# Antibody Fv variants against an enamine/imine deaminase

The target is an enamine/imine deaminase from Alphaproteobacteria.

Target sequence: MPIQEIKTEAAPKPNSNYAQAMHVSAGARTLHISGQLGISPEGMLAEGMEAQLEQAWANVLAILKAADMAPTDIVDMRVYLSDRAAVPIARDVRDRVLDGHVAASTLIVCGLANADWLAEIAVTAATDRP

Starting Fv, with heavy and light chains each numbered sequentially: VH: EVQLVQSGAEVKKPGSSVKVSCKASGYTLSGKTISWVRQAPGQGLEWMGEINTRSGSTYYAQKFQGRVTITADESTSTAYMELSSLRSEDTAVYYCARITMAEENFHYWGQGTLVTVSS VL: NFMLTQPHSVSESPGKTVTISCTRSSGGSIIPFIQWYQQRPGSAPTTVIYRATERLSGVPDRFSGSIDSSSNSASLTISGLKTEDEADYYCQSYDYSVKTVVFGGGTKLTVL

Backbone model:
Amino acid sequence: MPIQEIKTEAAPKPNSNYAQAMHVSAGARTLHISGQLGISPEGMLAEGMEAQLEQAWANVLAILKAADMAPTDIVDMRVYLSDRAAVPIARDVRDRVLDGHVAASTLIVCGLANADWLAEIAVTAATDRP
Amino acid sequence: EVQLVQSGAEVKKPGSSVKVSCKASGYTLSGKTISWVRQAPGQGLEWMGEINTRSGSTYYAQKFQGRVTITADESTSTAYMELSSLRSEDTAVYYCARITMAEENFHYWGQGTLVTVSS
Amino acid sequence: NFMLTQPHSVSESPGKTVTISCTRSSGGSIIPFIQWYQQRPGSAPTTVIYRATERLSGVPDRFSGSIDSSSNSASLTISGLKTEDEADYYCQSYDYSVKTVVFGGGTKLTVL
């Protein structure tokens, strides 16, 4: 079991669709994806929180594909939002992108490096496939 | 081969209910979202609702809220759509479908189920 | 709530190129999570493009998708038209504000 979801009743249950932990054994092929912004491959910033979240996830998915990996290989997500009111939409976009897949997750509200950037998504993926 | 296989055509009277099944063949539906979409004769596609097969969470289009019930049975990899208080304008082909943005081979539509509502 | 607007019909000759537009009606941006479906008469729809630009395996490379942010639209382009391409085409997105799938009204493509 080189990649495995870990669950325990000795810690709080997740309150949305993420995993308490993902175990990754030595030898797994690992991909670390830099934080993705709501900026298109052509350099255009998407307009508004929803569109920036979707573009950032689209960028994550494109990078996974370039590495011969799938969304189901995601083991960890770090989501940075400029506005607490966006937590519901961030969860909704994640859930549709992942389509039932869960991974470890951190979501925080913080200032981003540019005031026009509303969301940033960093992902780690791992697979036991060569 | 993964397929979504639906139950056969039905003829119903106004005021009755219909329940259409959708069974995944060659794959389990666990953790996936299944949508129901209908198409009246000569009309476009109309989304009715969806269910997540792991959590049992459902979302329904406002037009169908209160008349549609979508359920799933993980053990048989089967989703169901029940539409009550049928009227003649409910005559349509009903599809189950994986409406998804995933890049994998999960982009499947059932073959469709004709439901005819006539007196 | 937003709508996706498509032309009702388009037509073009075999071997030529056609583009079918899909325009988002409300103030939100068109986004890369647009799917395109083909439905031949009497058949269930099939997915041809997902995530605005990605072809499903087995879809001919003469089918392509794009986004134009300036017009708030997505497009399906079919080059080298063949008579077998005659079908209805639907774009689709998702409205997170009301948690619903949104289909465009559909475009009938005629190949003459």
């Amino acid at each position: 079991m080189p990649i495995q979801e870990i669950k325990t009743e000795a810690a709080p249950k997740p309150n949305s669709n993420y995993a308490q932990a993902m175990h990754v054994s030595a030898g797994a092929r690992t991909l670390h994806i830099s934080g993705q912004l709501g900026i298109s491959p052509e350099g255009m910033l998407a307009e508004g929180m929803e569109a920036q979240l979707e573009q950032a996830w689209a960028n994550v998915l494109a990078i996974l594909k370039a590495a011969d990996m799938a969304p189901t290989d995601i083991v960890d997500m770090r989501v940075y939002l400029s506005d607490r009111a966006a937590v519901p939409i961030a969860r909704d976009v994640r859930d549709r992108v992942l389509d039932g897949h869960v991974a470890a997750s951190t979501l925080i509200v913080c200032g981003l490096a540019n005031a026009d950037w509303l969301a940033e998504i960093a992902v780690t993926a791992a697979t036991d496939r060569p | 081969e993964v397929q979504l296989v639906q139950s056969g055509a039905e003829v119903k009277k106004p005021g009755s209910s219909v329940k259409v099944s959708c069974k995944a063949s060659g794959y389990t539906l666990s953790g996936k979202t299944i949508s129901w979409v209908r198409q009246a004769p000569g009309q476009g596609l109309e989304w009715m609702g969806e269910i997540n097969t792991r959590s049992g969470s459902t979302y329904y289009a406002q037009k169908f809220q209160g008349r549609v019930t979508i359920t799933a049975d993980e053990s048989t990899s089967t989703a169901y759509m029940e539409l009550s208080s049928l009227r003649s304008e409910d005559t349509a082909v009903y599809y189950c479908a994986r409406i998804t943005m995933a890049e994998e081979n999960f982009h499947y539509w059932g073959q469709g189920t004709l439901v005819t509502v006539s007196s | 709530n937003f709508m996706l607007t498509q032309p009702h019909s388009v037509s073009e000759s075999p071997g030529k190129t056609v583009t079918i537009s899909c325009t988002r009606s409300s103030g939100g941006s068109i986004i890369p999570f647009i799917q395109w479906y083909q439905q031949r008469p009497g058949s269930a729809p099939t997915t041809v493009i997902y995530r605005a630009t990605e072809r499903l395996s087995g879809v001919p490379d003469r089918f392509s998708g794009s986004i134009d942010s300036s017009s708030n639209s997505a497009s399906l382009t079919i080059s080298g038209l063949k008579t077998e391409d005659e079908a209805d085409y639907y774009c689709q997105s998702y409205d997170y504000s009301v948690k619903t799938v949104v289909f465009g009204g559909g475009t009938k493509l005629t190949v003459l």

All structures and outcomes here are computed predictions, and none has been measured.

## Heavy Arg98Gly

Heavy Arg98, in CDR-H3, forms a salt bridge with target Asp99. Next to the starting design, the Arg98Gly variant is predicted to bind worse. Glycine makes no lasting contact, and light Tyr94 loses its hydrogen bond to target Arg96. New contacts elsewhere, with target Val97 and Gly100, apparently cannot replace the charge pair.

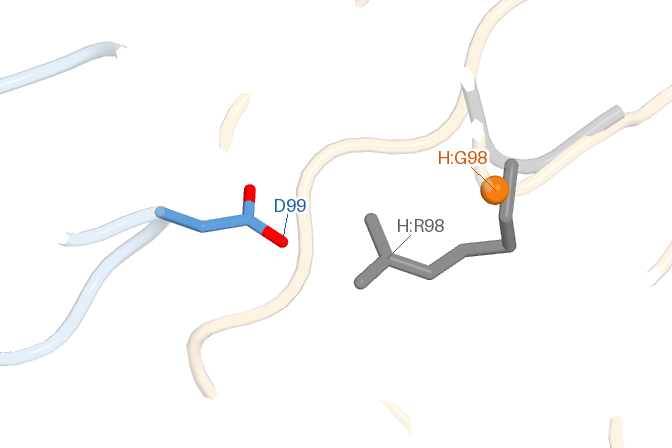
Heavy Arg98Gly beside target Asp99, with the old side chain gray, the new one orange and target residues blue. Dashes in these pictures mark polar contacts in a single prediction; the text counts only contacts that most of the models share.

## Light Tyr96Phe

Light Tyr96, in CDR-L3, lies against target Glu50, Glu54, Ile89, Asp92, Val93 and Arg96. In the Tyr96Phe variant, modelled binding is about as strong as in the starting design. Phenylalanine keeps the same partners, suggesting that the hydroxyl adds little.

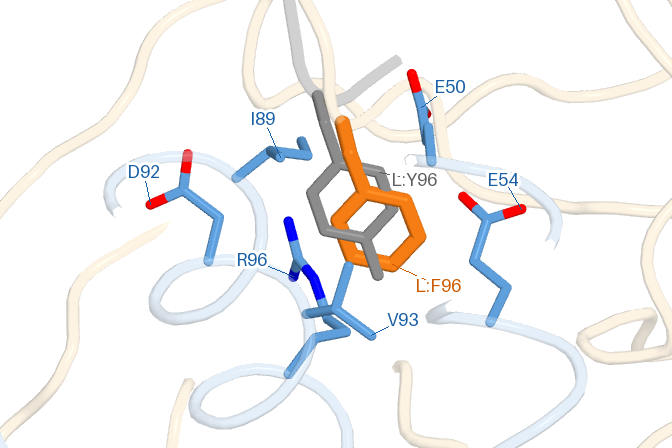
Light Tyr96Phe with target Glu50, Glu54, Ile89, Asp92, Val93 and Arg96.

## Light Tyr96Gln

Glutamine replaces the same broadly packed ring. The result is a predicted binder comparable to the starting design. Gln96 touches only target Glu50 and Val93, with a backbone hydrogen bond to the former. That bond and new contacts elsewhere, including light Lys99 against target Asp92, may offset the lost packing.

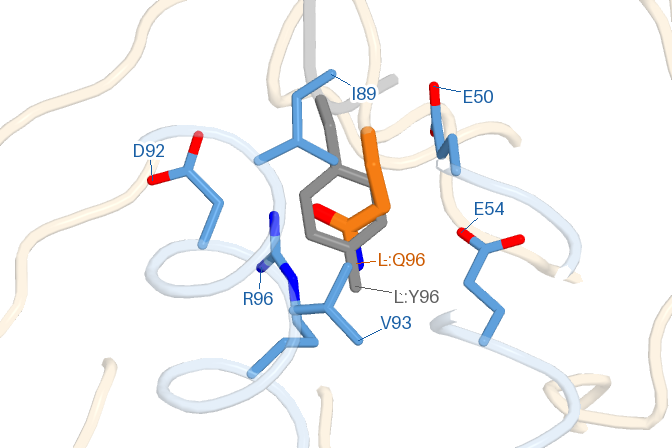
Light Tyr96Gln with target Glu50, Glu54, Ile89, Asp92, Val93 and Arg96.

## Light Arg51Glu

Light Arg51, in CDR-L2, rests on target Leu61. With Arg51Glu, affinity is expected to fall below that of the starting design. Glutamate only grazes the leucine, and the hydrogen bond from light Tyr94 to target Arg96 disappears. That bond is also lost in both tolerated light Tyr96 variants, so reduced packing or the reversed charge is the likelier cause.

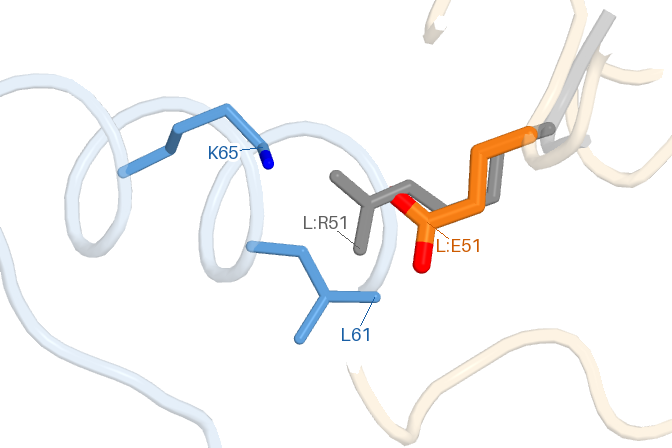
Light Arg51Glu with target Leu61 and Lys65.

## Heavy Glu103Asp

Heavy Glu103, in CDR-H3, only brushes target Ala70 and Pro71. Glu103Asp is a predicted improvement and becomes the best design so far. Aspartate settles against target Pro71, and heavy Thr100 against target Asp99. Hydrogen bonds form between the backbones of heavy Gly31 and target Gly100, and between light Tyr50 and target Lys65, while that from light Tyr94 to target Arg96 is lost. The shorter side chain may let neighboring loops sit closer without altering the charge.

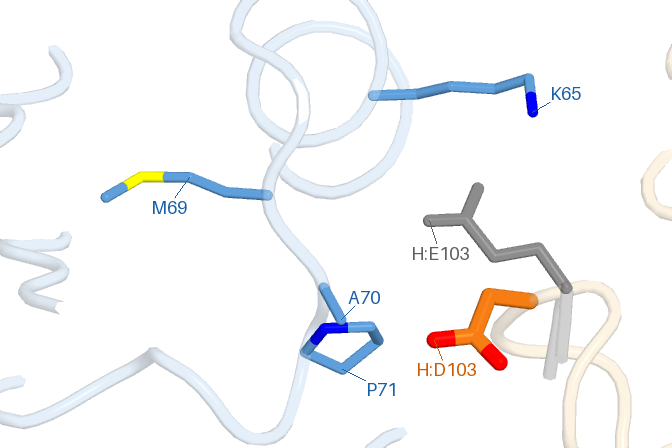
Heavy Glu103Asp with target Lys65, Met69, Ala70 and Pro71.

## Light Tyr96Phe

Light Tyr96, still lying across the target helices that carry Glu54 and Val93, loses its hydroxyl in the new background. The variant is predicted to bind about as well as the best design so far. The ring again keeps its partners, which probably explains the tolerance. Elsewhere, heavy Ala102 and light Arg51 gain contacts with target Leu61, while heavy Thr100 leaves target Asp99.

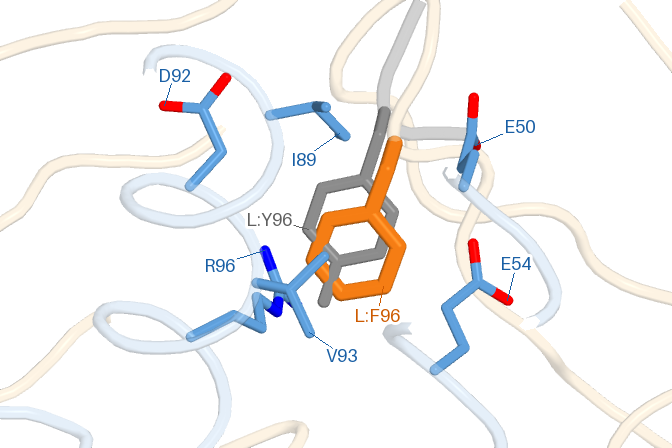
Light Tyr96Phe with target Glu50, Glu54, Ile89, Asp92, Val93 and Arg96.

## Heavy Glu104Tyr

Heavy Glu104, in CDR-H3, makes marginal contact with target Lys65. In the Glu104Tyr variant, computed binding is weaker than in the best design so far. Tyrosine merely skims target Met69, so the edit plausibly gives up attraction to the lysine without gaining useful packing.

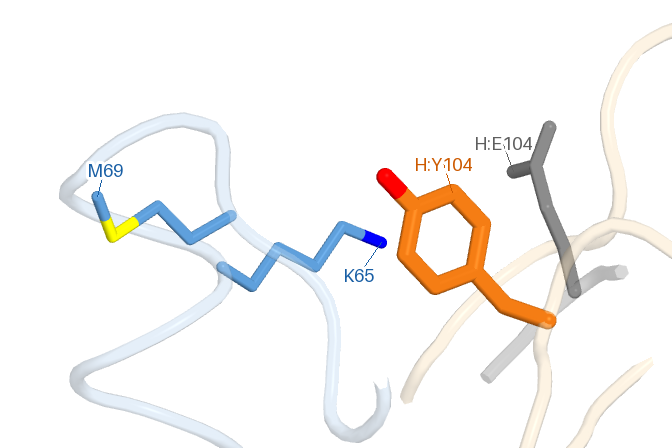
Heavy Glu104Tyr with target Lys65 and Met69.

## Heavy Ser55Tyr

Heavy Ser55, in CDR-H2, has no consistent contact with the target. Ser55Tyr gives a stronger predicted binder than the best design so far and is carried forward with heavy Asp103. Tyrosine lies against target Asn17, Asp95, Asp99 and Gly100, and hydrogen-bonds to the backbone of target Gly100 and His101. Heavy Arg54 also meets target Gly100, while heavy Gly31 loses its backbone bond and heavy Thr100 its packing. The gain probably comes from a large ring with a polar tip reaching a loop that serine cannot.

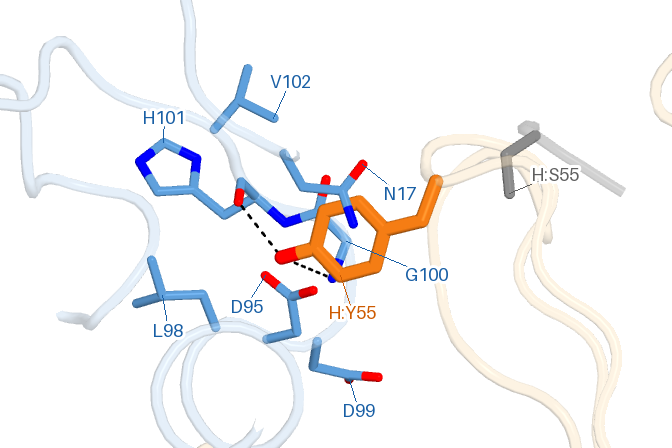
Heavy Ser55Tyr, with the old binder laid onto the new pose, near target Asn17, Asp95 and Leu98 through Val102.

## Heavy Asp103Glu

With heavy Tyr55 present, heavy Asp103 holds no stable target contact. On its return to glutamate, affinity is expected to stay about level with the best design so far, which keeps aspartate. Glutamate now rests on target Pro71, suggesting that the earlier advantage of the shorter acid depends on the surrounding interface.

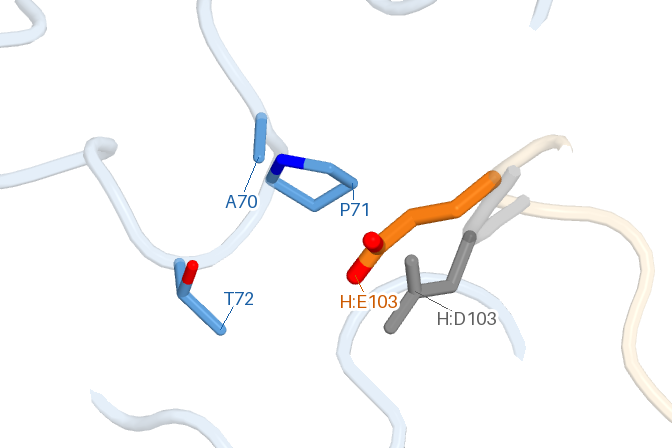
Heavy Asp103Glu with target Ala70, Pro71 and Thr72.

## Heavy Gly31Leu

Heavy Gly31, in CDR-H1, sits at the fringe of target Asp99 and Gly100. Gly31Leu is predicted to be a wash against the best design so far. Leucine only grazes these residues and target His101, so its hydrophobic bulk probably goes unused.

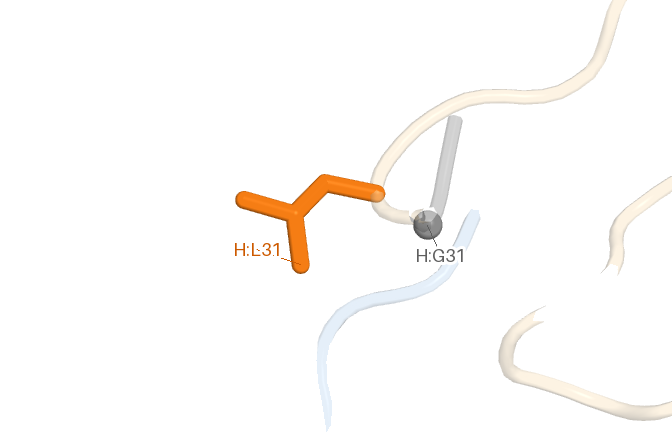
Heavy Gly31Leu, with no target residue close enough to be drawn.

## Heavy Ile99Leu

Heavy Ile99, in CDR-H3, lightly touches target Arg96. Next to the best design so far, the Ile99Leu variant is modelled to bind about equally well. Leucine has no persistent target contact, consistent with a position that contributes little directly.

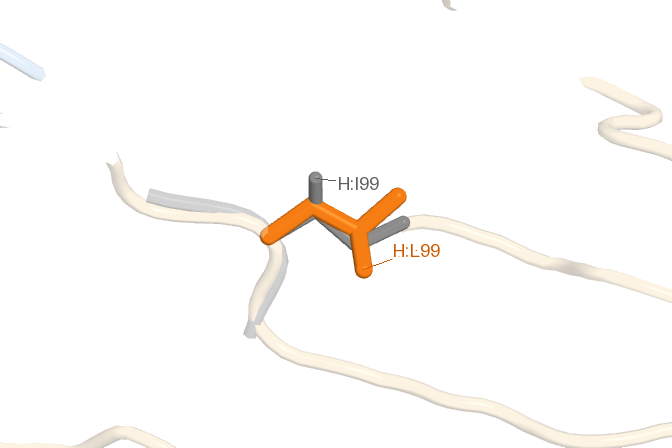
Heavy Ile99Leu, with no target residue near enough to show.

## Light Tyr94Glu

Light Tyr94, in CDR-L3, lies against target Arg96. In the Tyr94Glu variant, predicted binding is weaker than in the best design so far. Glutamate keeps contact with the arginine and even forms a salt bridge, but light Asp95 now sits near the like-charged target Glu50. That repulsion and the loss of the aromatic surface may outweigh the new charge pair.

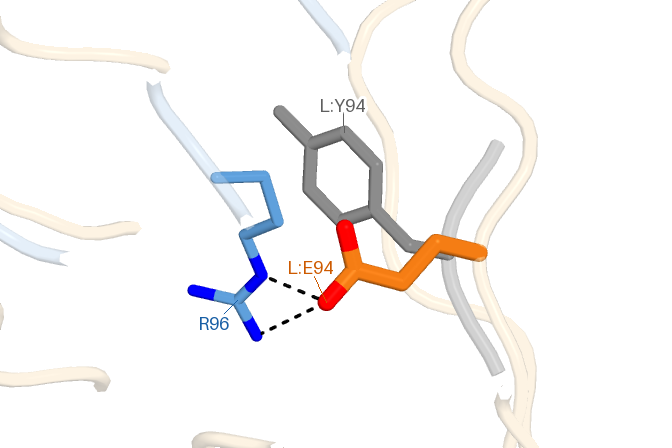
Light Tyr94Glu with target Arg96.

## Light Lys99Tyr

Light Lys99, in CDR-L3, forms a salt bridge with target Asp92. Lys99Tyr yields a predicted binder comparable to the best design so far. Tyrosine lies along target Asp92 and Arg96 and makes a backbone hydrogen bond to the latter, which may compensate for the lost bridge. Light Tyr96 also trades packing against target Ile89 for a hydrogen bond to target Glu54.

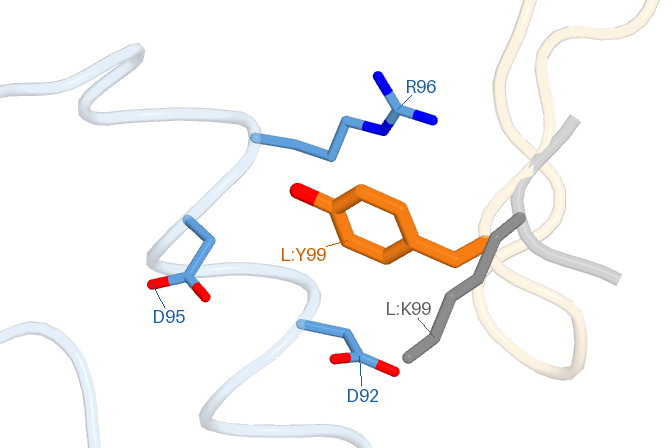
Light Lys99Tyr with target Asp92, Asp95 and Arg96.

## Heavy Gly31Tyr

Heavy Gly31, still in faint contact with target Asp99 and Gly100, receives an aromatic side chain. With Gly31Tyr, affinity is expected to stay near that of the best design so far. Heavy Thr100 gains a hydrogen bond to target Asp99, but the tyrosine only skims target Thr72 and Asp99 through His101. Like leucine, it seems to find nowhere to settle.

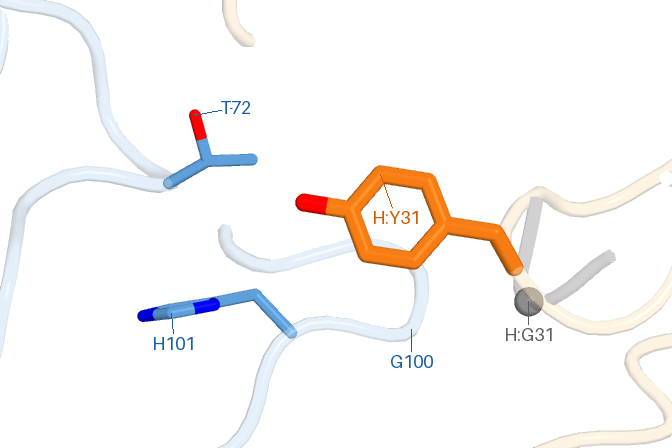
Heavy Gly31Tyr with target Thr72, Gly100 and His101.

## Light Tyr94Trp

A larger ring replaces light Tyr94, which rests on target Arg96. Tyr94Trp is predicted to be roughly neutral relative to the best design so far. Tryptophan keeps the same contact. Together with the glutamate variant, this suggests that an aromatic face suits the arginine, with no benefit from extra size.

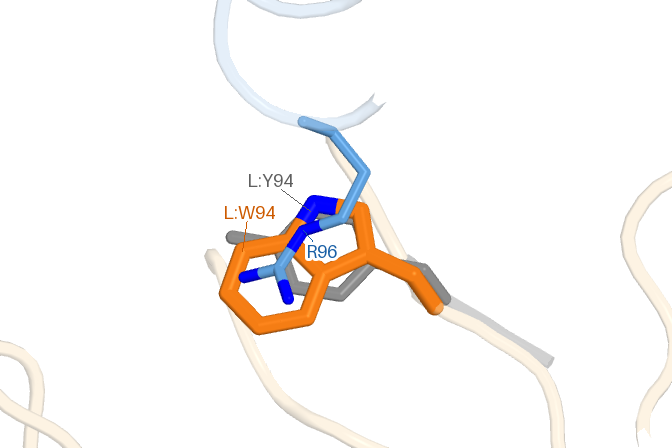
Light Tyr94Trp with target Arg96.

## Heavy Lys32Gly

Heavy Lys32, in CDR-H1, just reaches target Thr72 and Asp99. The Lys32Gly variant is computed to bind about as well as the best design so far. Glycine retains only a glancing contact with the aspartate, so the lysine's charge appears to add little despite the nearby acid.

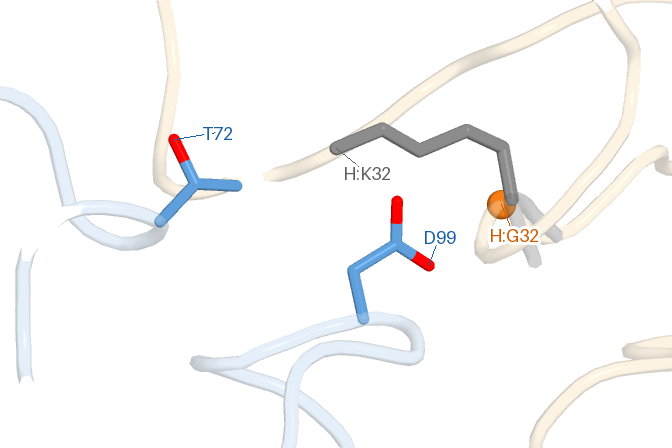
Heavy Lys32Gly with target Thr72 and Asp99.

## Light Ile31Ser

Light Ile31, in CDR-L1, presses against Glu54 on a target helix. In the Ile31Ser variant, predicted binding is stronger than in the best design so far, and the edit is kept. Serine hydrogen-bonds to that glutamate. A small hydroxyl donor probably suits the carboxylate better than a branched hydrocarbon does.

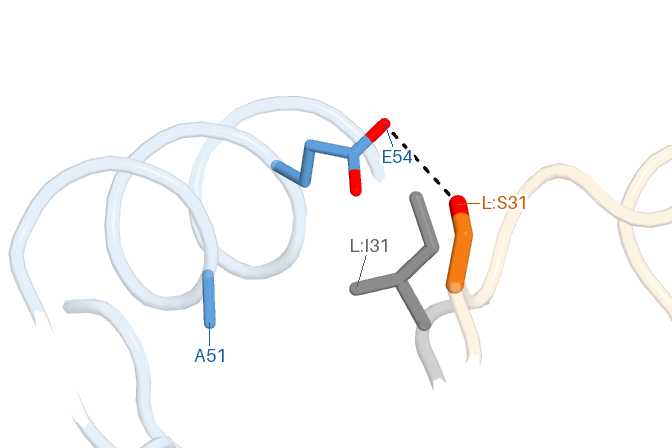
Light Ile31Ser with target Ala51 and Glu54.

## The edits in combination

The best design overall carries heavy Glu103Asp, heavy Ser55Tyr and light Ile31Ser. It is predicted to bind far better than the starting design, and its interface is modelled with confidence.

Final sequence: VH: EVQLVQSGAEVKKPGSSVKVSCKASGYTLSGKTISWVRQAPGQGLEWMGEINTRYGSTYYAQKFQGRVTITADESTSTAYMELSSLRSEDTAVYYCARITMADENFHYWGQGTLVTVSS VL: NFMLTQPHSVSESPGKTVTISCTRSSGGSISPFIQWYQQRPGSAPTTVIYRATERLSGVPDRFSGSIDSSSNSASLTISGLKTEDEADYYCQSYDYSVKTVVFGGGTKLTVL

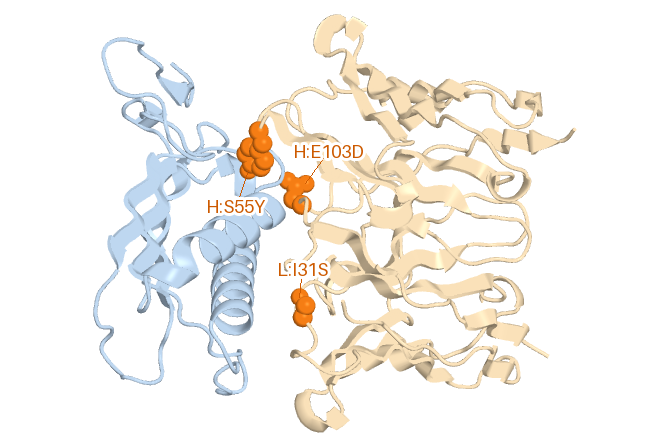
The whole final complex, with the target pale blue, the binder pale orange and side chains that differ from the start as orange spheres.

Around the target loop from Asp99 to His101, the predictions favor arginine at heavy 98 to pair with the aspartate, and tyrosine at heavy 55 to pack and bond with the backbone. Along the target helices, they favor a small hydrogen-bond donor at light 31 for target Glu54, an aromatic ring at light 94 for target Arg96, arginine at light 51 against target Leu61, and an acid at heavy 104, which forms a salt bridge with target Lys65 in the final model. Either acid serves at heavy 103 once heavy Tyr55 is present.

Light Phe33 and heavy Met101 supply hydrophobic packing around target Val97, while heavy Glu50 pairs with target Arg96 and light Glu54 with target Lys65, although no variant tests these positions. Light 96 and light 99 contact the target but tolerate the replacements tried, and the edits at heavy 31, 32 and 99 make little difference. The predictions argue against removing the charges at heavy 98 and 104, and against glutamate at light 51 or light 94, even where it gains a salt bridge.